# Redesigning an antibody Fv against a tail fiber protein

Our target is a tail fiber protein: MKITHKKEEVTTVDLNSLPSGTVFRFPDNTTLYVKGSVSESPNVTINSDRAITLRLSDGNVTAPSIWCRVIPVSAELLVDNT

Our starting Fv, numbered sequentially along each chain, is: VH: QVQLKQSDAELVKPGASVKISCKASGYTFDYELIHWVKQKPEQGLDWIGYITLSNGNTKYNEKFKDKVTLTADKSSSTASMHLNSLTSEDSAVYFCKRDGTHDDYWGQGTTLTVSS VL: DILMTQSHKFMSTSVGDRVSITCKASQDISNYLAWYQQKPGRSPKVLIYSATNRATGVPDRFTGSGSGTDFTLTISNVQSEDLTDYFCQQSRSPSQTFGVGTKLELK

The two are predicted to dock like this:
Amino acid sequence: MKITHKKEEVTTVDLNSLPSGTVFRFPDNTTLYVKGSVSESPNVTINSDRAITLRLSDGNVTAPSIWCRVIPVSAELLVDNT
Amino acid sequence: QVQLKQSDAELVKPGASVKISCKASGYTFDYELIHWVKQKPEQGLDWIGYITLSNGNTKYNEKFKDKVTLTADKSSSTASMHLNSLTSEDSAVYFCKRDGTHDDYWGQGTTLTVSS
Amino acid sequence: DILMTQSHKFMSTSVGDRVSITCKASQDISNYLAWYQQKPGRSPKVLIYSATNRATGVPDRFTGSGSGTDFTLTISNVQSEDLTDYFCQQSRSPSQTFGVGTKLELK
């Protein structure tokens, strides 16, 4: 008996298509990022074909290509006000 | 510092296949796109496609879809371009490139000569 | 595909002059435009990104302008090393298309 495991297809989208504030991950990785807003302020200059993103595990800012393929993640931030 | 180092020039016969490699070094973020570009004299630059080193995700220019196959080896940080069924029209300099935040990075180019 | 047109393949100038190289996109690309310099036998080098911003180490005499469909690279006080090839490239889509280039030559 021959057993073949098909890899489950996940839907990827261009990072450019995500609204700011969207949580996402890269394929084959569980590390979560949030998409920030592109800033053109005098103190922050970045190529327009890059997206500002924040890695949630450690707060590191990265600027990947807006054409990177990513997986949006439904997420909620739970705030403990106690 | 990010560097892209391409394989040496190739001289091949029509009908053959060839593999051109592009090794990335000097940076650890591996979800970046590696773009491939063809340059012939007087015809300018043609975008071939891209590949993501970490997961092998690709996008092709339809013009090259049947000519080119892009692959990636994450462990060696190497992207490769395979060209099949070579003709004289494939003779060109081929570049890999990676975009940066305020700059970009290009390989040195690989000259492919297809000659009888 | 977004077509990038540089209407002048050759332009003549003298050292010390001001020259402007133009690039037109077939559709609105906002500021998703880069300018490249390429010397013979060398890899392209980015001069301008996002239509107007100089890349690292690029001299002030190189200025990018425009947005939407019409873009200009201006070289003030042309130096002898500037007499080479220039081309534009759009990144508004994943398919990065290039202008055919403009060769800047000594008059």
């Amino acid at each position: 008996m021959k057993i073949t495991h098909k890899k489950e297809e996940v839907t990827t989208v261009d990072l450019n298509s995500l609204p700011s504030g969207t949580v996402f991950r890269f394929p084959d990785n569980t590390t979560l990022y949030v998409k920030g807003s592109v800033s053109e302020s005098p103190n922050v200059t970045i190529n327009s074909d890059r997206a500002i993103t924040l890695r949630l595990s450690d707060g590191n800012v990265t600027a990947p290509s807006i054409w990177c393929r990513v997986i949006p993640v439904s997420a909620e931030l739970l705030v403990d006000n106690t | 510092q990010v560097q892209l180092k391409q394989s040496d020039a190739e001289l091949v016969k029509p009908g053959a296949s060839v593999k051109i490699s592009c090794k990335a070094s000097g940076y650890t973020f591996d979800y970046e796109l590696i773009h491939w570009v063809k340059q012939k004299p007087e015809q300018g630059l043609d975008w071939i496609g891209y590949i993501t080193l970490s997961n092998g995700n690709t996008k092709y220019n339809e013009k090259f879809k049947d000519k080119v196959t892009l692959t990636a080896d994450k462990s060696s940080s190497t992207a490769s371009m395979h060209l099949n069924s070579l003709t004289s029209e494939d003779s060109a300099v081929y570049f890999c490139k990676r975009d940066g935040t305020h700059d970009d990075y290009w390989g040195q180019g690989t000259t492919l000569t297809v000659s009888s | 595909d977004i077509l990038m047109t540089q209407s002048h393949k050759f332009m003549s100038t003298s050292v010390g002059d001001r020259v402007s190289i133009t690039c037109k996109a077939s559709q609105d690309i906002s500021n998703y435009l880069a300018w490249y310099q390429q010397k013979p036998g060398r890899s392209p080098k980015v001069l301008i990104y996002s239509a107007t911003n100089r890349a690292t180490g690029v001299p002030d005499r190189f200025t990018g302008s425009g947005s939407g469909t019409d873009f200009t690279l201006t070289i003030s006080n042309v130096q002898s090393e500037d007499l080479t090839d220039y081309f534009c490239q759009q990144s508004r889509s994943p398919s990065q298309t290039f202008g055919v280039g403009t060769k800047l030559e000594l008059k």

Every structure and effect here comes from comparing computer predictions, with nothing measured.

## L:P94I

The L:P94I variant's engagement with the target likely fades. L: and H: mark the light and heavy chains, and unprefixed residues are the target's. In CDR-L3, proline rests against W67. Isoleucine yields no reliable pose, perhaps because the loop needs proline's rigidity. We keep the starting design as our template.

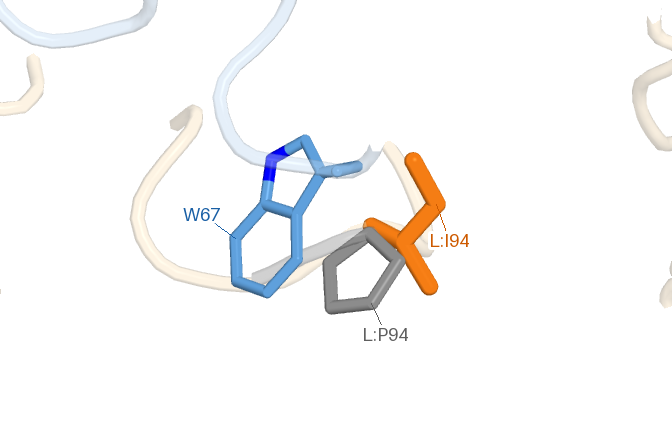
L:P94I beside W67, with the old side chain gray, the new one orange and the target blue. Throughout, dashed lines are the polar contacts of just the one model drawn; the discussion ignores those that don't recur across predictions.

## H:E32M + L:Y49F + L:N53Y

The predicted verdict on H:E32M + L:Y49F + L:N53Y is reduced binding. L:F49 preserves the contacts with T45 and N47, and L:Y53 leans more fully on T45. But uncharged H:M32 gives up the salt bridge to R50, a plausible cost, while H:F29 loses F26 and H:L33 loses W67.

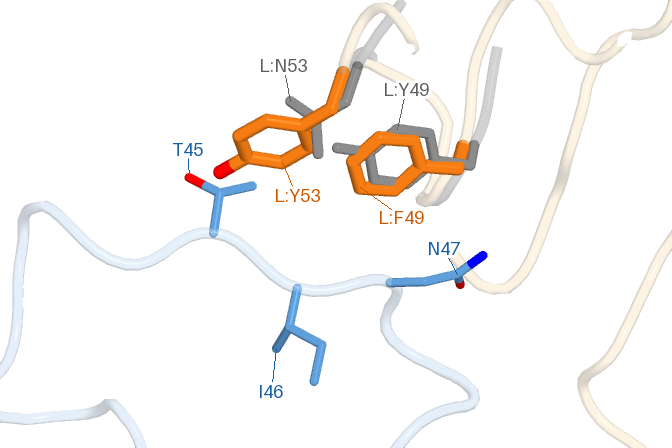
L:Y49F and L:N53Y near T45, I46 and N47.

## L:Y32G + L:S50D + L:S93D

If we introduce L:Y32G + L:S50D + L:S93D, we expect looser binding. Glycine removes the CDR-L1 ring that covers S48, D49 and I66. L:D50 still hydrogen-bonds to S48 but loses N47 and the S48 backbone, while position L:93 still only grazes W67. The missing ring may matter most, though heavy-chain contacts also rearrange.

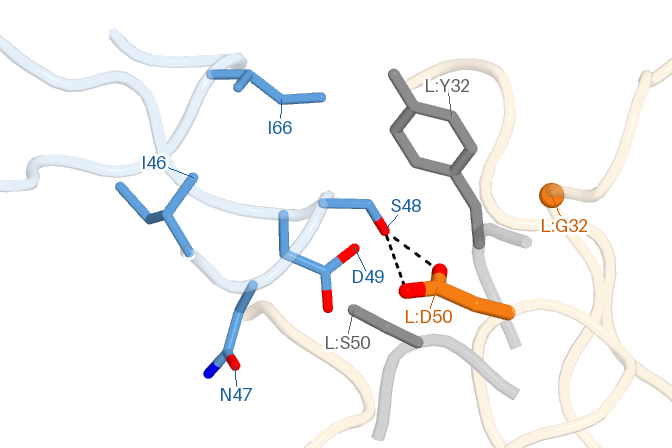
L:S50D and L:Y32G with I46, N47, S48, D49 and I66.

## L:Y49H

Carrying L:Y49H, the binder forms a predicted interaction that roughly matches the template's. This framework tyrosine lies against T45 and N47, whereas the smaller histidine reaches only N47. A few other contacts slip too, apparently at little cost. The template stays.

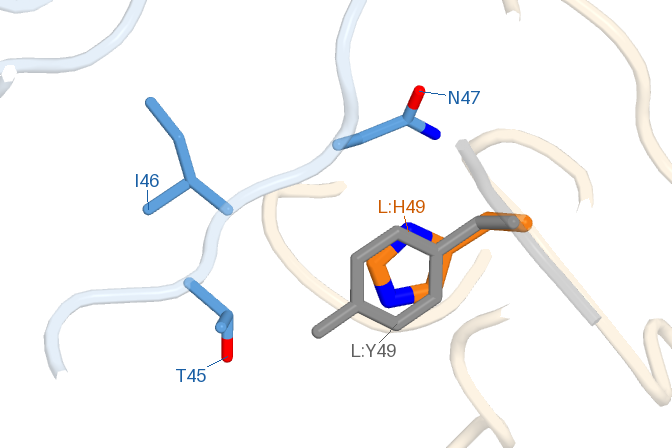
L:Y49H beside T45, I46 and N47.

## H:E32D

As far as predicted binding goes, H:E32D is beneficial. Both acids form a salt bridge from CDR-H1 to R50, but aspartate also meets P64 and hydrogen-bonds to the S65 backbone. Being one carbon shorter seems to seat the charge more snugly against this loop. This mutant becomes the template.

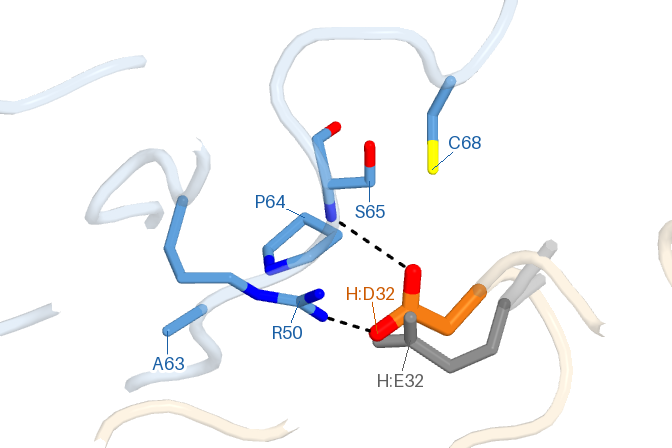
H:E32D among R50, A63, P64, S65 and C68.

## L:Y49F

The L:Y49F variant's engagement likely remains steady. Either ring lies along T45, I46 and N47, so the tyrosine hydroxyl appears dispensable. We leave the template as it is.

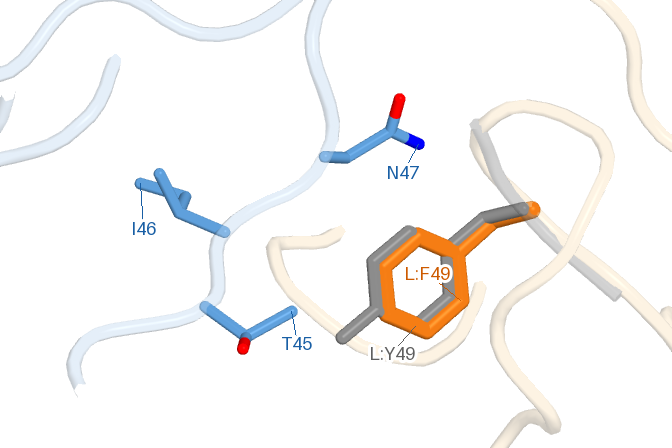
L:Y49F beside T45, I46 and N47.

## H:L33K

The predicted verdict on H:L33K is sharply reduced binding. In CDR-H1, leucine nestles against S65, W67 and C68, and with lysine the model cannot place the binder reliably. Burying a charge against this largely nonpolar patch is probably costly.

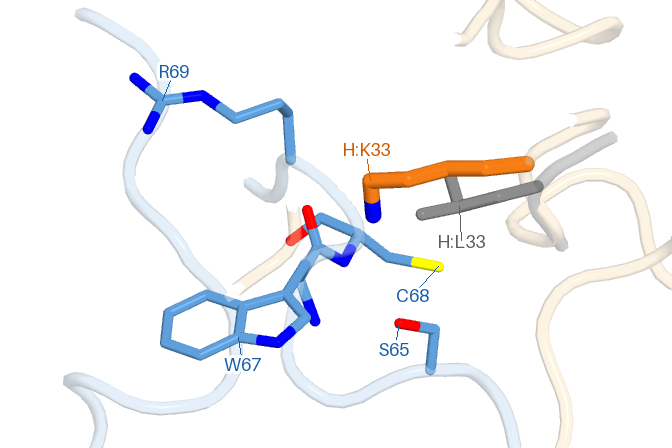
H:L33K laid onto the earlier design's pose, near S65, W67, C68 and R69.

## H:D32Q + H:D99V + L:N31L + L:Y49L

If we introduce H:D32Q + H:D99V + L:N31L + L:Y49L, we expect much looser binding. Valine removes a negative charge close to D49. However, H:Q32 reaches the A63 and S65 backbones without bridging to R50, L:L31 cannot hydrogen-bond to S48, and L:L49 retains only N47. These losses may outweigh any relief from repulsion, but we cannot divide the blame.

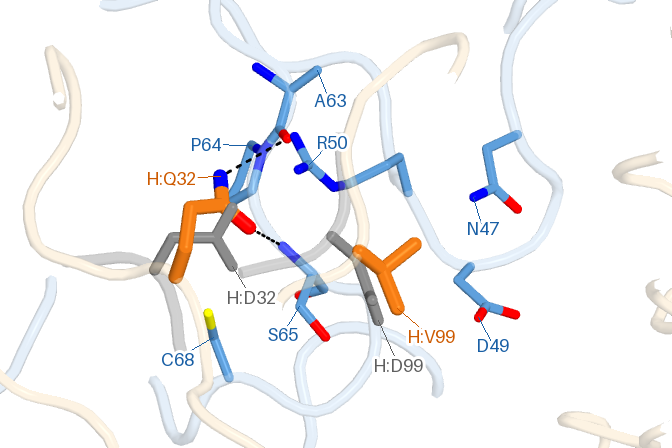
H:D32Q and H:D99V near N47, D49, R50, P64 and S65.

## H:N57D

Carrying H:N57D, the binder forms a predicted interaction weaker than the template's. We might hope for a salt bridge from CDR-H2 to R69, yet aspartate, like asparagine, only brushes it. Elsewhere H:H102 loses I46, but the contacts offer no clear explanation.

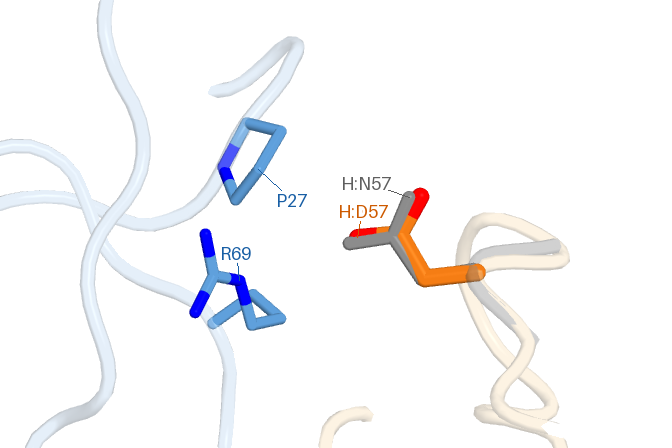
H:N57D with P27 and R69.

## H:N55S + L:S50H + L:S93T

As far as predicted binding goes, H:N55S + L:S50H + L:S93T is strongly detrimental. In the template, H:N55 touches D28, L:S50 hydrogen-bonds to N47 and S48, and the L:S93 backbone bonds to W67. The mutant has no dependable pose. Histidine may crowd the serine's space in CDR-L2, though that change is not tested alone.

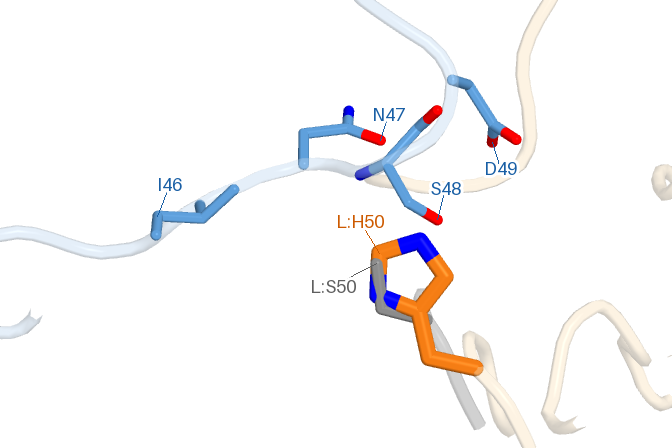
L:S50H beside I46, N47, S48 and D49.

## H:D30P + H:N55D + H:T101I + L:Y49F

The H:D30P + H:N55D + H:T101I + L:Y49F variant's engagement likely intensifies. In CDR-H3, isoleucine keeps threonine's I46 contact and its backbone hydrogen bond with N47, and also reaches A63. Position H:30 makes no lasting contact either way, H:D55 trades D28 for a light touch on P27, and L:F49 keeps its partners. Extra hydrophobic packing is a plausible source of the gain, but all four changes enter the template together.

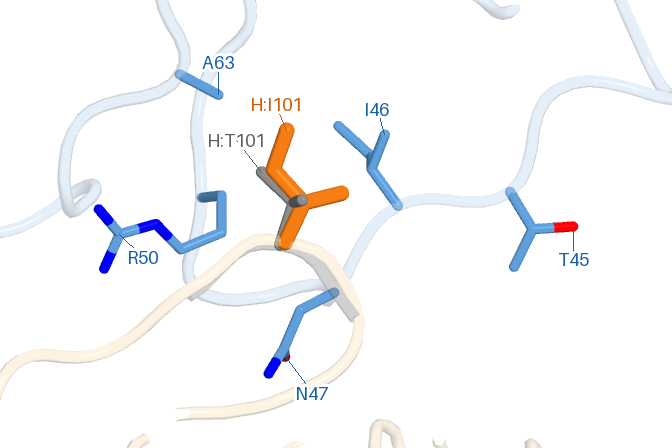
H:T101I among T45, I46, N47, R50 and A63.

## H:Y31M + H:D55F + H:G100Y + L:P94I

The predicted verdict on H:Y31M + H:D55F + H:G100Y + L:P94I is greatly reduced binding, with no trustworthy pose. We remove a tyrosine that contacts F26 and hydrogen-bonds to N29, and the proline against W67, whose replacement already hurts alone. We also add bulky rings where H:D55 skims P27 and H:G100 skims N47 and R50, possibly crowding those loops.

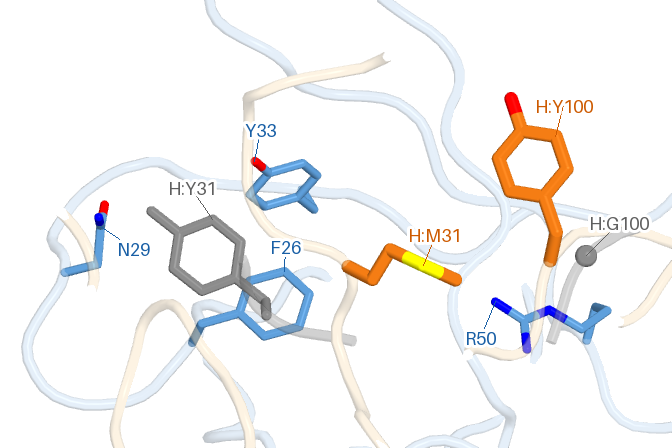
H:Y31M and H:G100Y laid onto the earlier design's pose, near F26, N29, Y33 and R50.

## H:F29L + H:Y31T + L:S50G

If we introduce H:F29L + H:Y31T + L:S50G, we expect far looser binding, and the pose becomes uncertain. Two CDR-H1 rings disappear, one spanning F26, T62 and P64, the other F26 and N29. Smaller side chains probably cannot cover that surface, and glycine also removes the hydroxyl facing S48.

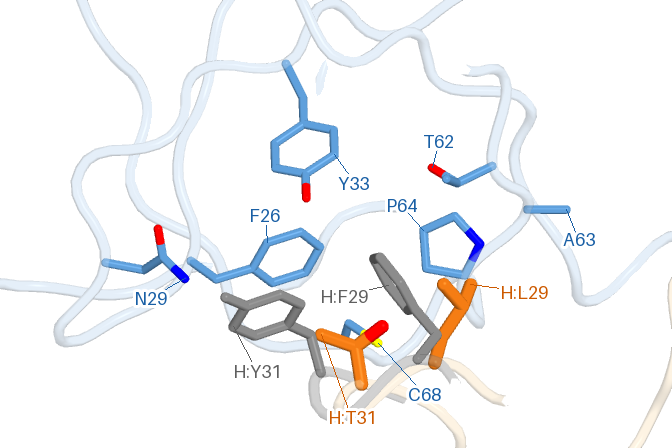
H:F29L and H:Y31T near F26, N29, Y33, T62 and P64.

## H:Y27S + H:L33Y + L:S91G

Carrying H:Y27S + H:L33Y + L:S91G, the binder forms a predicted interaction much weaker than the template's, with no settled pose. H:Y27 only skirts N60 and T62, but the other two positions are well engaged. Tyrosine may be too large for leucine's place against S65, W67 and C68, and glycine lacks the hydroxyl that L:S91 offers D49.

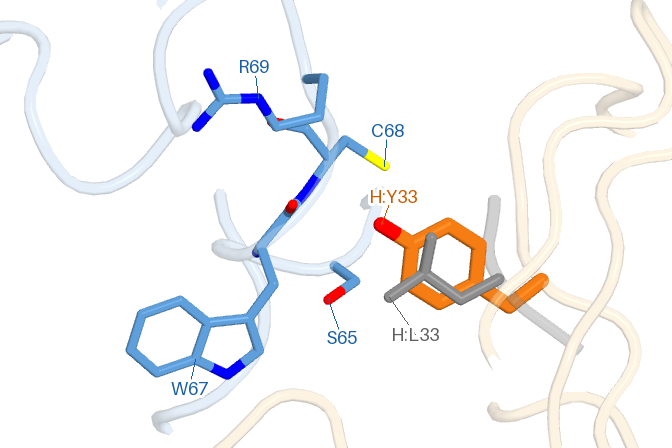
H:L33Y beside S65, W67, C68 and R69.

## H:F29Y + H:Y31F + H:D99Q + H:I101T

As far as predicted binding goes, H:F29Y + H:Y31F + H:D99Q + H:I101T is detrimental. Glutamine turns the repulsion with D49 into a hydrogen bond. But H:Y29 loses F26, H:F31 loses the hydrogen bond to N29, and H:T101 loses I46 and A63. Even these conservative swaps seem, together, to cost more than glutamine gains.

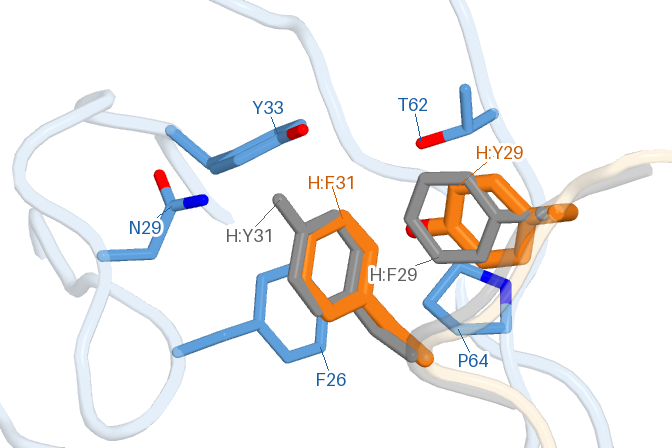
H:F29Y and H:Y31F near F26, N29, Y33, T62 and P64.

## H:D55S + H:N57D + H:D99G

The H:D55S + H:N57D + H:D99G variant's engagement likely intensifies. Glycine removes the acid beside D49 and only grazes R50, while the H:S55 backbone gains a hydrogen bond to K7. H:D57, unfavorable alone earlier, still just brushes R69. Relieving repulsion may help, but valine and glutamine also remove that charge in mutants that fare worse, so the credit belongs to the combination. It becomes our template.

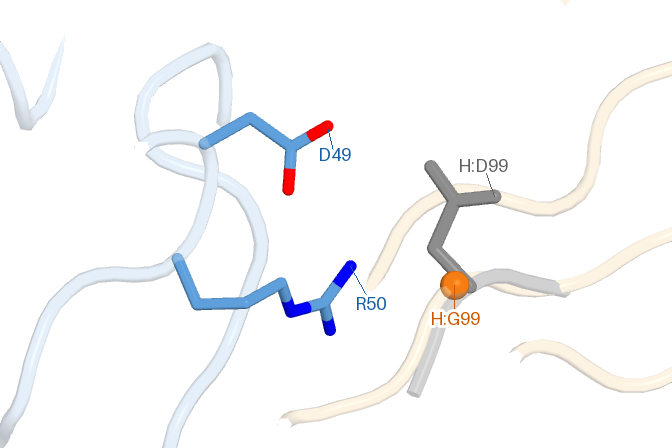
H:D99G beside D49 and R50.

## H:Y50F + H:G100N + L:Y32F + L:S91R

The predicted verdict on H:Y50F + H:G100N + L:Y32F + L:S91R is reduced binding. L:R91 forms a salt bridge with D49, and both it and the H:N100 backbone hydrogen-bond to N47. In exchange, position L:91 loses its backbone bond to W67, L:F32 loses I66, and H:F50 drops faint contacts with W67 and R69. The new polar bonds apparently do not compensate, so the template stands.

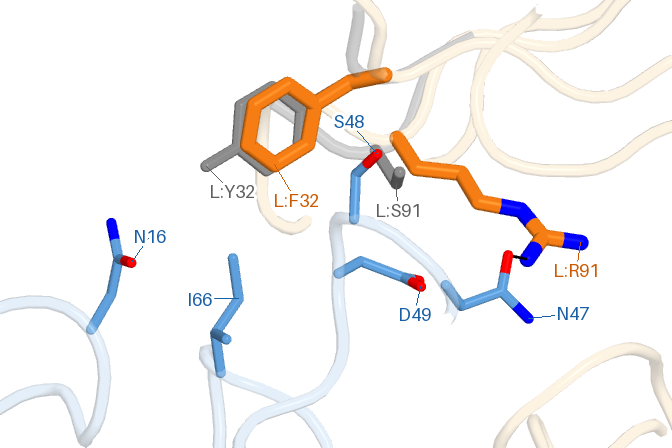
L:Y32F and L:S91R near N47, S48, D49 and I66.

## What this target wants

Our best design carries H:D30P + H:E32D + H:N55S + H:N57D + H:D99G + H:T101I + L:Y49F. It is predicted to bind far better than the start, with moderate confidence in its modelled interface.

Its sequence is: VH: QVQLKQSDAELVKPGASVKISCKASGYTFPYDLIHWVKQKPEQGLDWIGYITLSSGDTKYNEKFKDKVTLTADKSSSTASMHLNSLTSEDSAVYFCKRGGIHDDYWGQGTTLTVSS VL: DILMTQSHKFMSTSVGDRVSITCKASQDISNYLAWYQQKPGRSPKVLIFSATNRATGVPDRFTGSGSGTDFTLTISNVQSEDLTDYFCQQSRSPSQTFGVGTKLELK

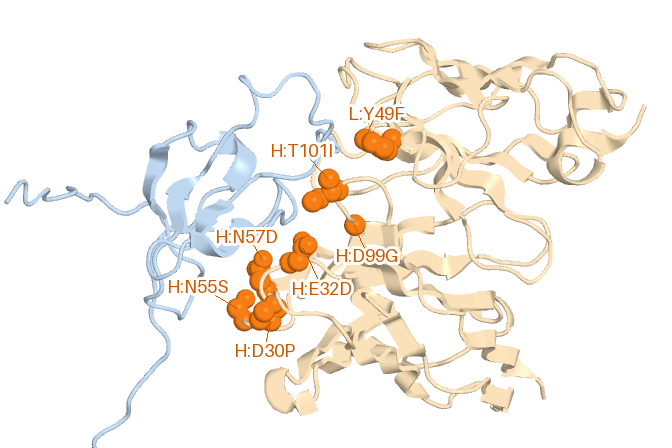
The final complex, with the target pale blue, the binder pale orange and side chains that differ from the start as orange spheres.

The predictions favor a binder that grips the target's loops with both chains. In CDR-H1, they favor H:F29 and H:Y31 around F26, a short acid at H:32 for R50, and leucine at H:33 against W67 and C68. In CDR-H3, the better combinations bring hydrophobic H:I101 against I46 and A63, and uncharged H:G99 near D49.

On the light chain, they favor L:Y32 over S48, D49 and I66, small hydrogen-bonding side chains at L:31, L:50 and L:91, and L:P94 against W67. Position L:49 accepts tyrosine, phenylalanine or histidine.

They argue against lysine at H:33 and isoleucine at L:94. Less certainly, since those changes come in groups, they discourage neutralizing H:32, stripping away the contacting rings, or replacing the serines at L:50 and L:91, even to gain a salt bridge.